What a binder needs on tRNA pseudouridine synthase A

The target is tRNA pseudouridine synthase A, an enzyme that converts particular uridines in transfer RNA to pseudouridine; the chain used here may be one domain of it.

Target sequence: MKLALGVEYLGTHFHGWQCQKSNIRTVQQVIEQALSSVANQPVRVFCSGRTDTGVHATCQVIHFETNIKRKNKAWLFGGNVHLPSDVNFTWVKPVDDNFHARFSVITRQYNYKIHNTKIRSSIIATHSLWEPRKLDIVAMNKAGQYLTGKHNFSAFRGSLCQAKSPIKNIEFIKLTKHDDNILLDIKANAFLHHMVRNIVGTLLKVGKGEKPIEWVREVLNSKQRKQAGPTAPPQGLYFIRAFYKNI

The binder is a 71-residue miniprotein that meets the target through two helices, called here the first and the second.

Starting binder sequence: NNEAENERRLLEYNAIWQTARAELARRKQAVERTKGSGKKEKRAKKKARKARRRKDRAARILLRFLAYLEQ

The site is a target helix running from about Lys73 to His82, with the neighbouring loops (Lys69 to Lys71 and Leu83 to Ser85) and strand residues Val87 and Asn88. It offers a greasy patch around Phe77 and Val81, and positive charge from Lys69, Arg70, Lys71 and Lys73. All structures here, and the direction of every change in binding, are computed predictions that no experiment has confirmed. Each mutant below is built on the best design so far and compared with it.

Would you expect asparagine 14 to isoleucine together with leucine 66 to alanine to destabilise the binder–target complex?
Result: Yes, the complex is predicted to be heavily destabilised, so the best design so far is kept. Asn14, on the first helix, lies against the target's Phe77, and Leu66, on the second, covers Ala74 and Phe77. The mutant has no reliably predicted placement on the target. Alanine's small side chain probably covers Phe77 poorly, but the two mutations cannot be separated here.

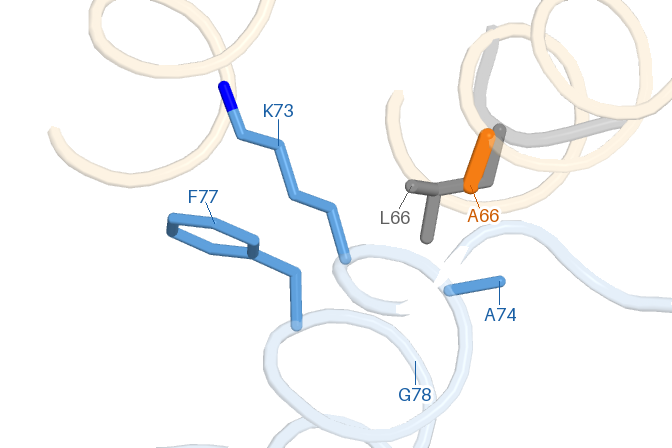
Leucine 66 to alanine, laid onto the earlier design's pose, near the target's Lys73, Ala74, Phe77 and Gly78, with the old side chain gray, the new one orange and target residues blue. In every panel, a dashed line is a polar contact in that particular model; the description keeps to bonds found in a majority of the models.

If you tried glutamate 7 to lysine and glutamate 70 to threonine in the binder, what outcome for binding would you anticipate?
Result: A large predicted decline; the mutant is dropped. Glu7, on the first helix, forms a salt bridge with the target's Lys73. Glu70, near the end of the second, packs against Arg70 and Lys71 and hydrogen-bonds to the backbone of Lys71. The model cannot settle on a position for the mutant. A likely reason is charge: lysine repels Lys73, and threonine has no negative charge to offer.

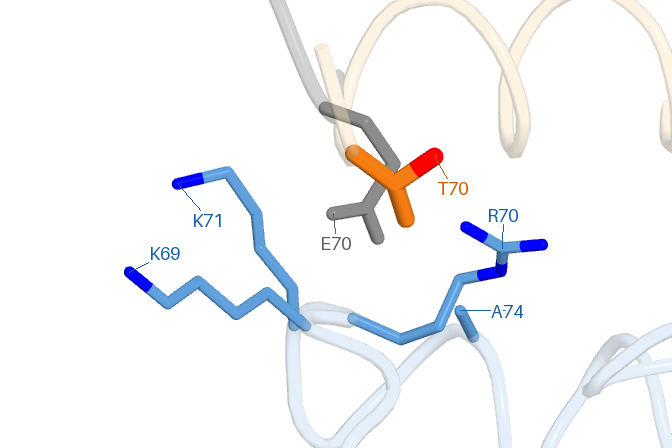
Glutamate 70 to threonine, laid onto the earlier design's pose, with the target's Lys69, Arg70, Lys71 and Ala74.

Could I trouble you to assess whether glutamate 7 to arginine plus leucine 69 to phenylalanine turns this binder into a better or a worse binder?
Result: A much worse binder, by prediction, and it is not kept. Glu7 again gives up its salt bridge with the target's Lys73, while Leu69, on the second helix, had packed against Lys71. The interface is no longer predicted with confidence. Arginine facing lysine probably repels it; what phenylalanine contributes is unclear.

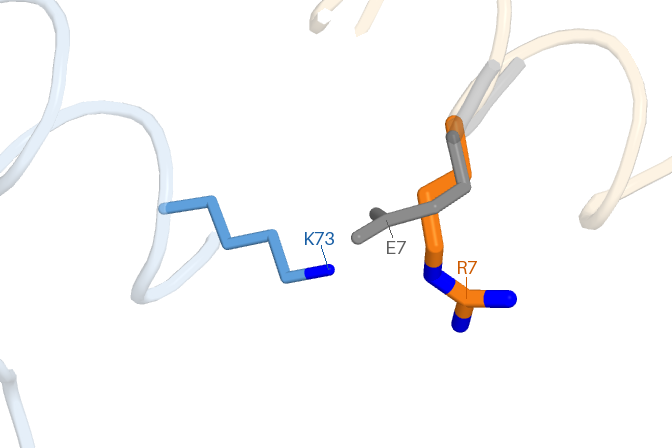
Glutamate 7 to arginine, beside the target's Lys73.

I'm sorry to bother you, but could you say whether asparagine 14 to valine is a favourable change for binding the target?
Result: No, it is predicted to be unfavourable, and the best design so far stands. This mutation is made alone, so the loss belongs to it. Asn14 rests on the target's Phe77, and with valine there the predicted docking becomes uncertain. The contacts do not say why: a greasy side chain might have been expected to suit Phe77.

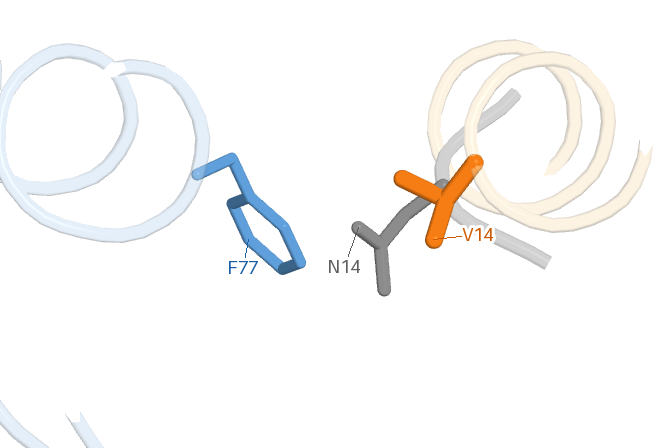
Asparagine 14 to valine, beside the target's Phe77.

Which better describes the mutant with leucine 66 to lysine and glutamate 70 to lysine: a stronger binder than the best design so far, or a weaker one?
Result: A much weaker one, according to the model, so it is set aside. Leu66 had covered the target's Ala74 and Phe77, and Glu70 had held Arg70 and Lys71. The mutant has no dependable pose. Two added positive charges beside a positively charged stretch of target probably repel it, though the pair hides each mutation's share.

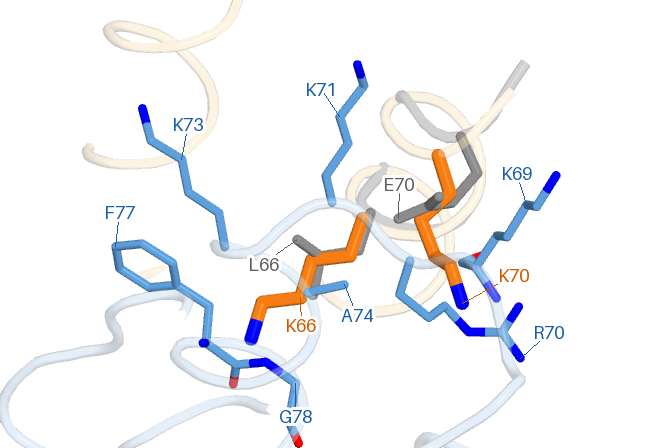
Glutamate 70 to lysine and leucine 66 to lysine, laid onto the earlier design's pose, with the target's Lys69, Arg70, Lys71, Lys73, Ala74, Phe77 and Gly78.

Would you expect glutamate 32 to arginine to destabilise the binder–target complex?
Result: No, predicted stability stays about the same, and the best design so far keeps its glutamate. Residue 32, on the first helix, has no lasting contact with the target before or after, which probably explains why even a reversed charge matters little.

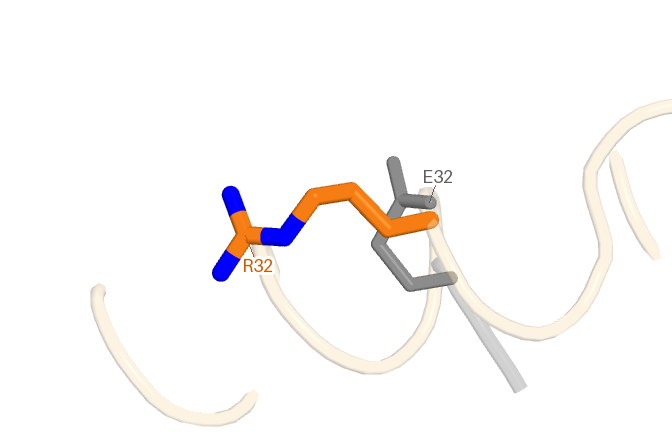
Glutamate 32 to arginine, with no target residue close enough to be drawn.

If you tried glutamine 18 to methionine along with glutamate 32 to arginine in the binder, what outcome for binding would you anticipate?
Result: A predicted improvement; this mutant becomes the best design so far, carrying Met18 and Arg32. Arginine 32 alone made little difference, so methionine 18 is the likelier source, though the two may act together. The contacts do not explain the gain: Gln18, on the first helix, only grazed the target's Asn88, and Met18 makes no steady contact.

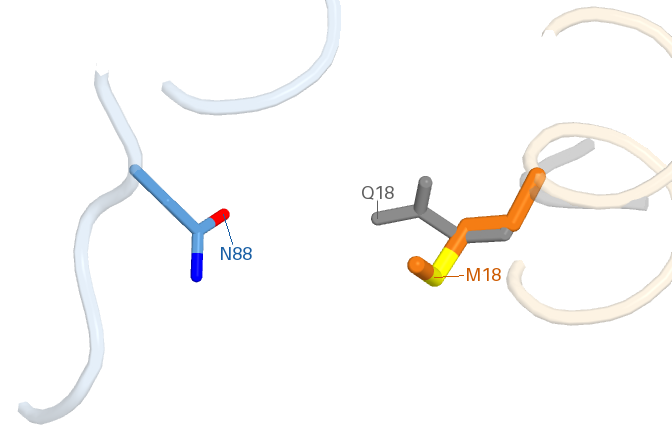
Glutamine 18 to methionine, near the target's Asn88.

Could I trouble you to assess whether leucine 66 to valine with glutamate 70 to asparagine turns this binder into a better or a worse binder?
Result: A far worse binder, the model predicts, and both mutations are discarded. Leu66 had packed on the target's Ala74 and Phe77, and Glu70 on Arg70 and Lys71. The binder's placement is now in doubt. Valine is smaller than leucine and asparagine lacks glutamate's charge; either loss could plausibly contribute.

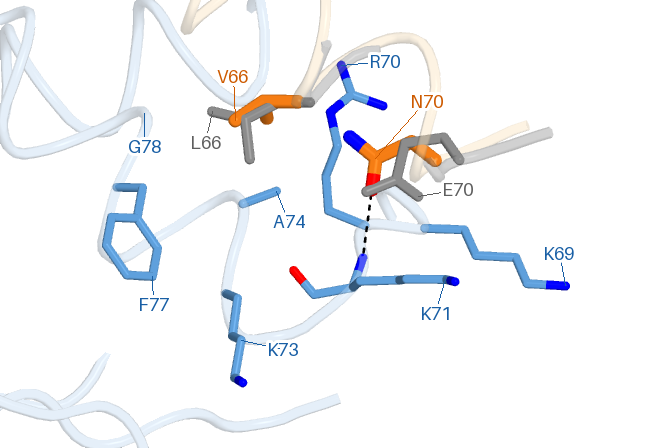
Glutamate 70 to asparagine and leucine 66 to valine, with the target's Lys69, Arg70, Lys71, Lys73, Ala74, Phe77 and Gly78.

I'm sorry to bother you, but could you say whether leucine 11 to glutamine is a favourable change for binding the target?
Result: Neutral: predicted binding is about the same, and Leu11 stays. On the first helix, Leu11 packs against the target's Phe77, while Gln11 only skims it. Other binder residues also cover Phe77, which may be why the weaker contact costs so little.

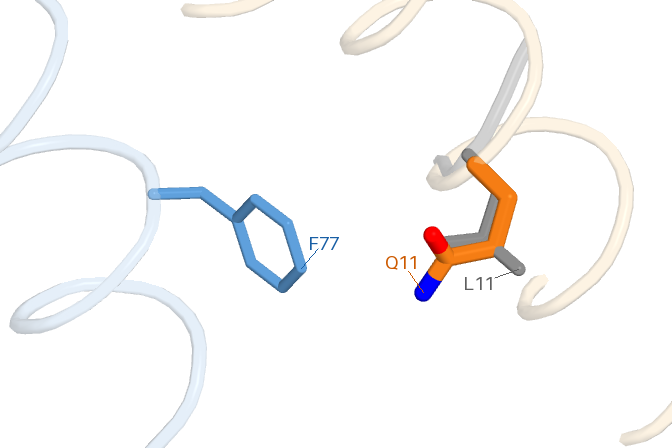
Leucine 11 to glutamine, beside the target's Phe77.

Which better describes the mutant with glutamate 7 to proline and glutamate 70 to isoleucine: a stronger binder than the best design so far, or a weaker one?
Result: A much weaker one, as computed, so neither mutation is carried on. The salt bridge from Glu7 to the target's Lys73 and the grip of Glu70 on Arg70 and Lys71 can no longer be counted on, because the pose itself is uncertain. Neither replacement carries a negative charge, a probable part of the loss.

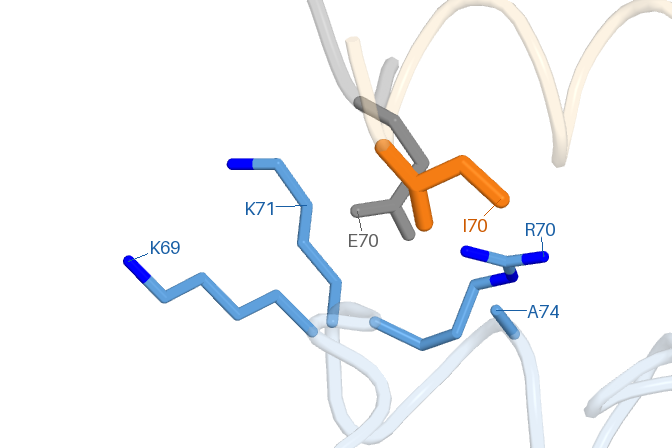
Glutamate 70 to isoleucine, laid onto the earlier design's pose, with the target's Lys69, Arg70, Lys71 and Ala74.

Would you expect leucine 11 to lysine to destabilise the binder–target complex?
Result: No, the complex is predicted to be about as stable as before, and Leu11 is retained. Lys11 loses the contact with the target's Phe77, and the binder's Arg21 also stops packing on Ser85. As with glutamine, the remaining cover on Phe77 may be enough.

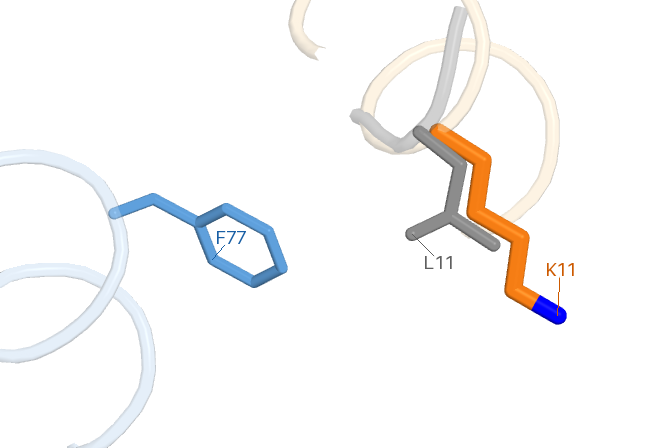
Leucine 11 to lysine, near the target's Phe77.

If you tried glutamate 7 to tryptophan and leucine 63 to valine in the binder, what outcome for binding would you anticipate?
Result: A steep decline, by prediction; the best design so far is unchanged. Glu7 had paired with the target's Lys73, and Leu63, on the second helix, had packed on Val81. The mutant's pose is not trustworthy. Tryptophan has no charge with which to form the salt bridge, a likely cause, but the valine may share the blame.

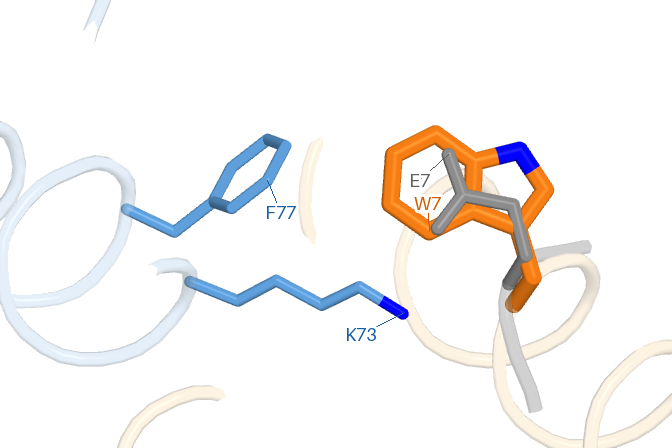
Glutamate 7 to tryptophan, with the target's Lys73 and Phe77.

Could I trouble you to assess whether tryptophan 17 to phenylalanine turns this binder into a better or a worse binder?
Result: A better binder, the model predicts, and Phe17 joins the best design so far. On the first helix, Phe17 packs on the target's Asn80 and Val81, just as Trp17 did. Met18 now packs on Asn80 and Arg21 gains a hydrogen bond to Asn88, while Leu69 stops packing on Lys71. The smaller aromatic ring perhaps lets its neighbours sit closer.

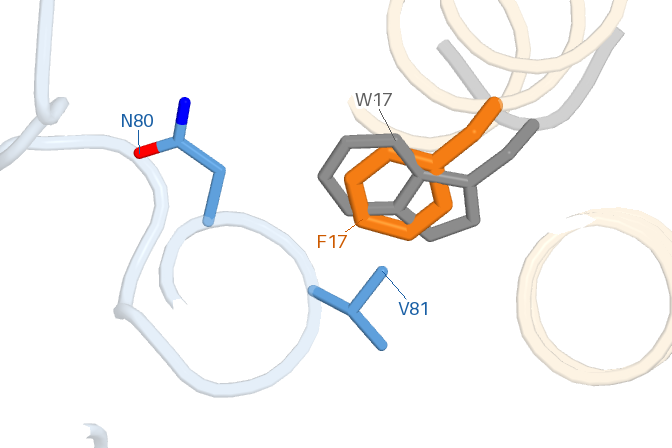
Tryptophan 17 to phenylalanine, with the target's Asn80 and Val81.

I'm sorry to bother you, but could you say whether asparagine 14 to valine combined with arginine 21 to lysine is a favourable change for binding the target?
Result: No, it is predicted to be strongly unfavourable, and both original residues remain. Asn14 had packed on the target's Phe77, and Arg21 on Ser85 with a hydrogen bond to Asn88. Confidence in the pose is lost. Valine 14 was already harmful alone in an earlier background; whether lysine 21 adds to the damage is not isolated.

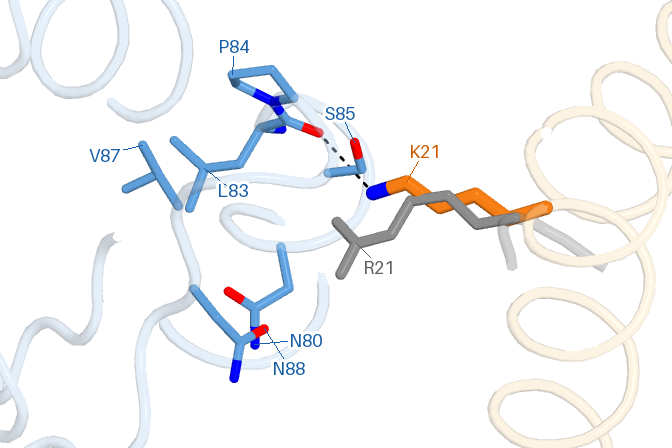
Arginine 21 to lysine, with the target's Asn80, Leu83, Pro84, Ser85, Val87 and Asn88.

Which better describes the mutant with lysine 28 to glutamate and alanine 59 to glycine: a stronger binder than the best design so far, or a weaker one?
Result: A stronger binder, by prediction, so both mutations are adopted. The contacts do not account for it. Residue 28, on the first helix, has no steady contact with the target either way, and residue 59, on the second, just brushes Val81 before and after. Nothing here shows which mutation matters.

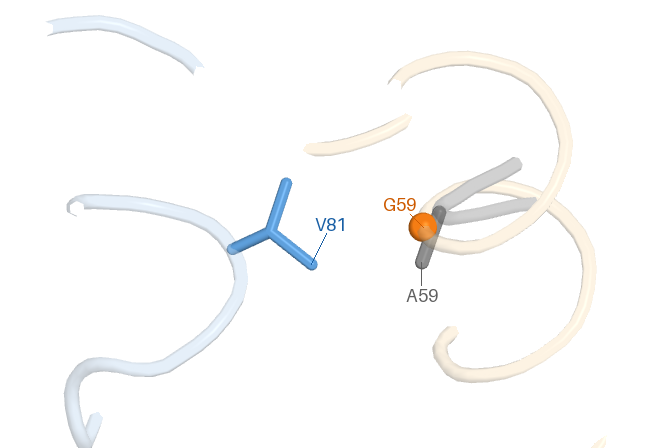
Alanine 59 to glycine, near the target's Val81.

That last mutant is the best overall, and is predicted to bind far better than the starting design. It carries Phe17, Met18, Glu28, Arg32 and Gly59.

Final binder sequence: NNEAENERRLLEYNAIFMTARAELARREQAVRRTKGSGKKEKRAKKKARKARRRKDRAGRILLRFLAYLEQ

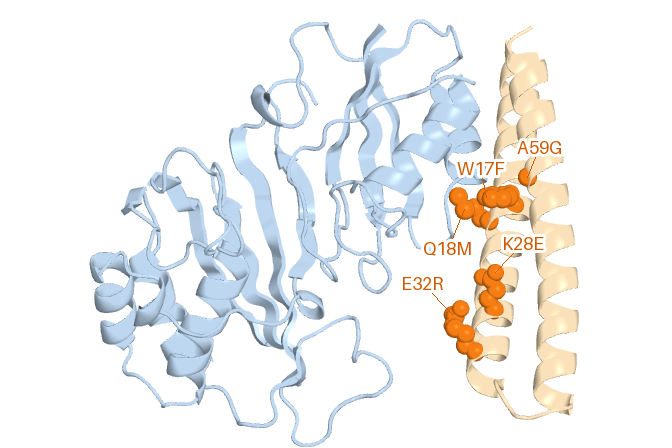
The whole final complex, with the target pale blue, the binder pale orange and the side chains that differ from the start shown as orange spheres.

What does this target want from a binder? The predictions favour negative charge at both ends of the contact with its lysine-rich stretch: Glu7 for Lys73, and Glu70 for Arg70 and Lys71. Every replacement tried at either position did badly, though always alongside another mutation. Between them, the greasy patch favours leucine. Leu66 covers Ala74 and Phe77, and alanine, valine and lysine there all came with large losses, again in pairs. Leu63, on Val81, is best kept too, on thinner evidence. Leu10 and Leu62 also pack here but were never varied.

Asn14 deserves particular care, since valine alone is predicted to hurt. Position 11 is forgiving, accepting glutamine or lysine with little change. At position 17, an aromatic side chain suits Asn80 and Val81, with phenylalanine favoured over tryptophan. Methionine at 18 looks helpful and packs on Asn80 in the final design. There Arg21 also packs on Pro84 and Ser85 and hydrogen-bonds to Asn88 and to the backbone of Leu83 and Pro84, which makes it worth keeping, although its replacement was tested only alongside valine 14.

Above all, avoid placing positive charge against Lys73 or the Lys69 to Lys71 loop, and avoid trimming the leucines over Phe77 and Val81 without testing each change alone.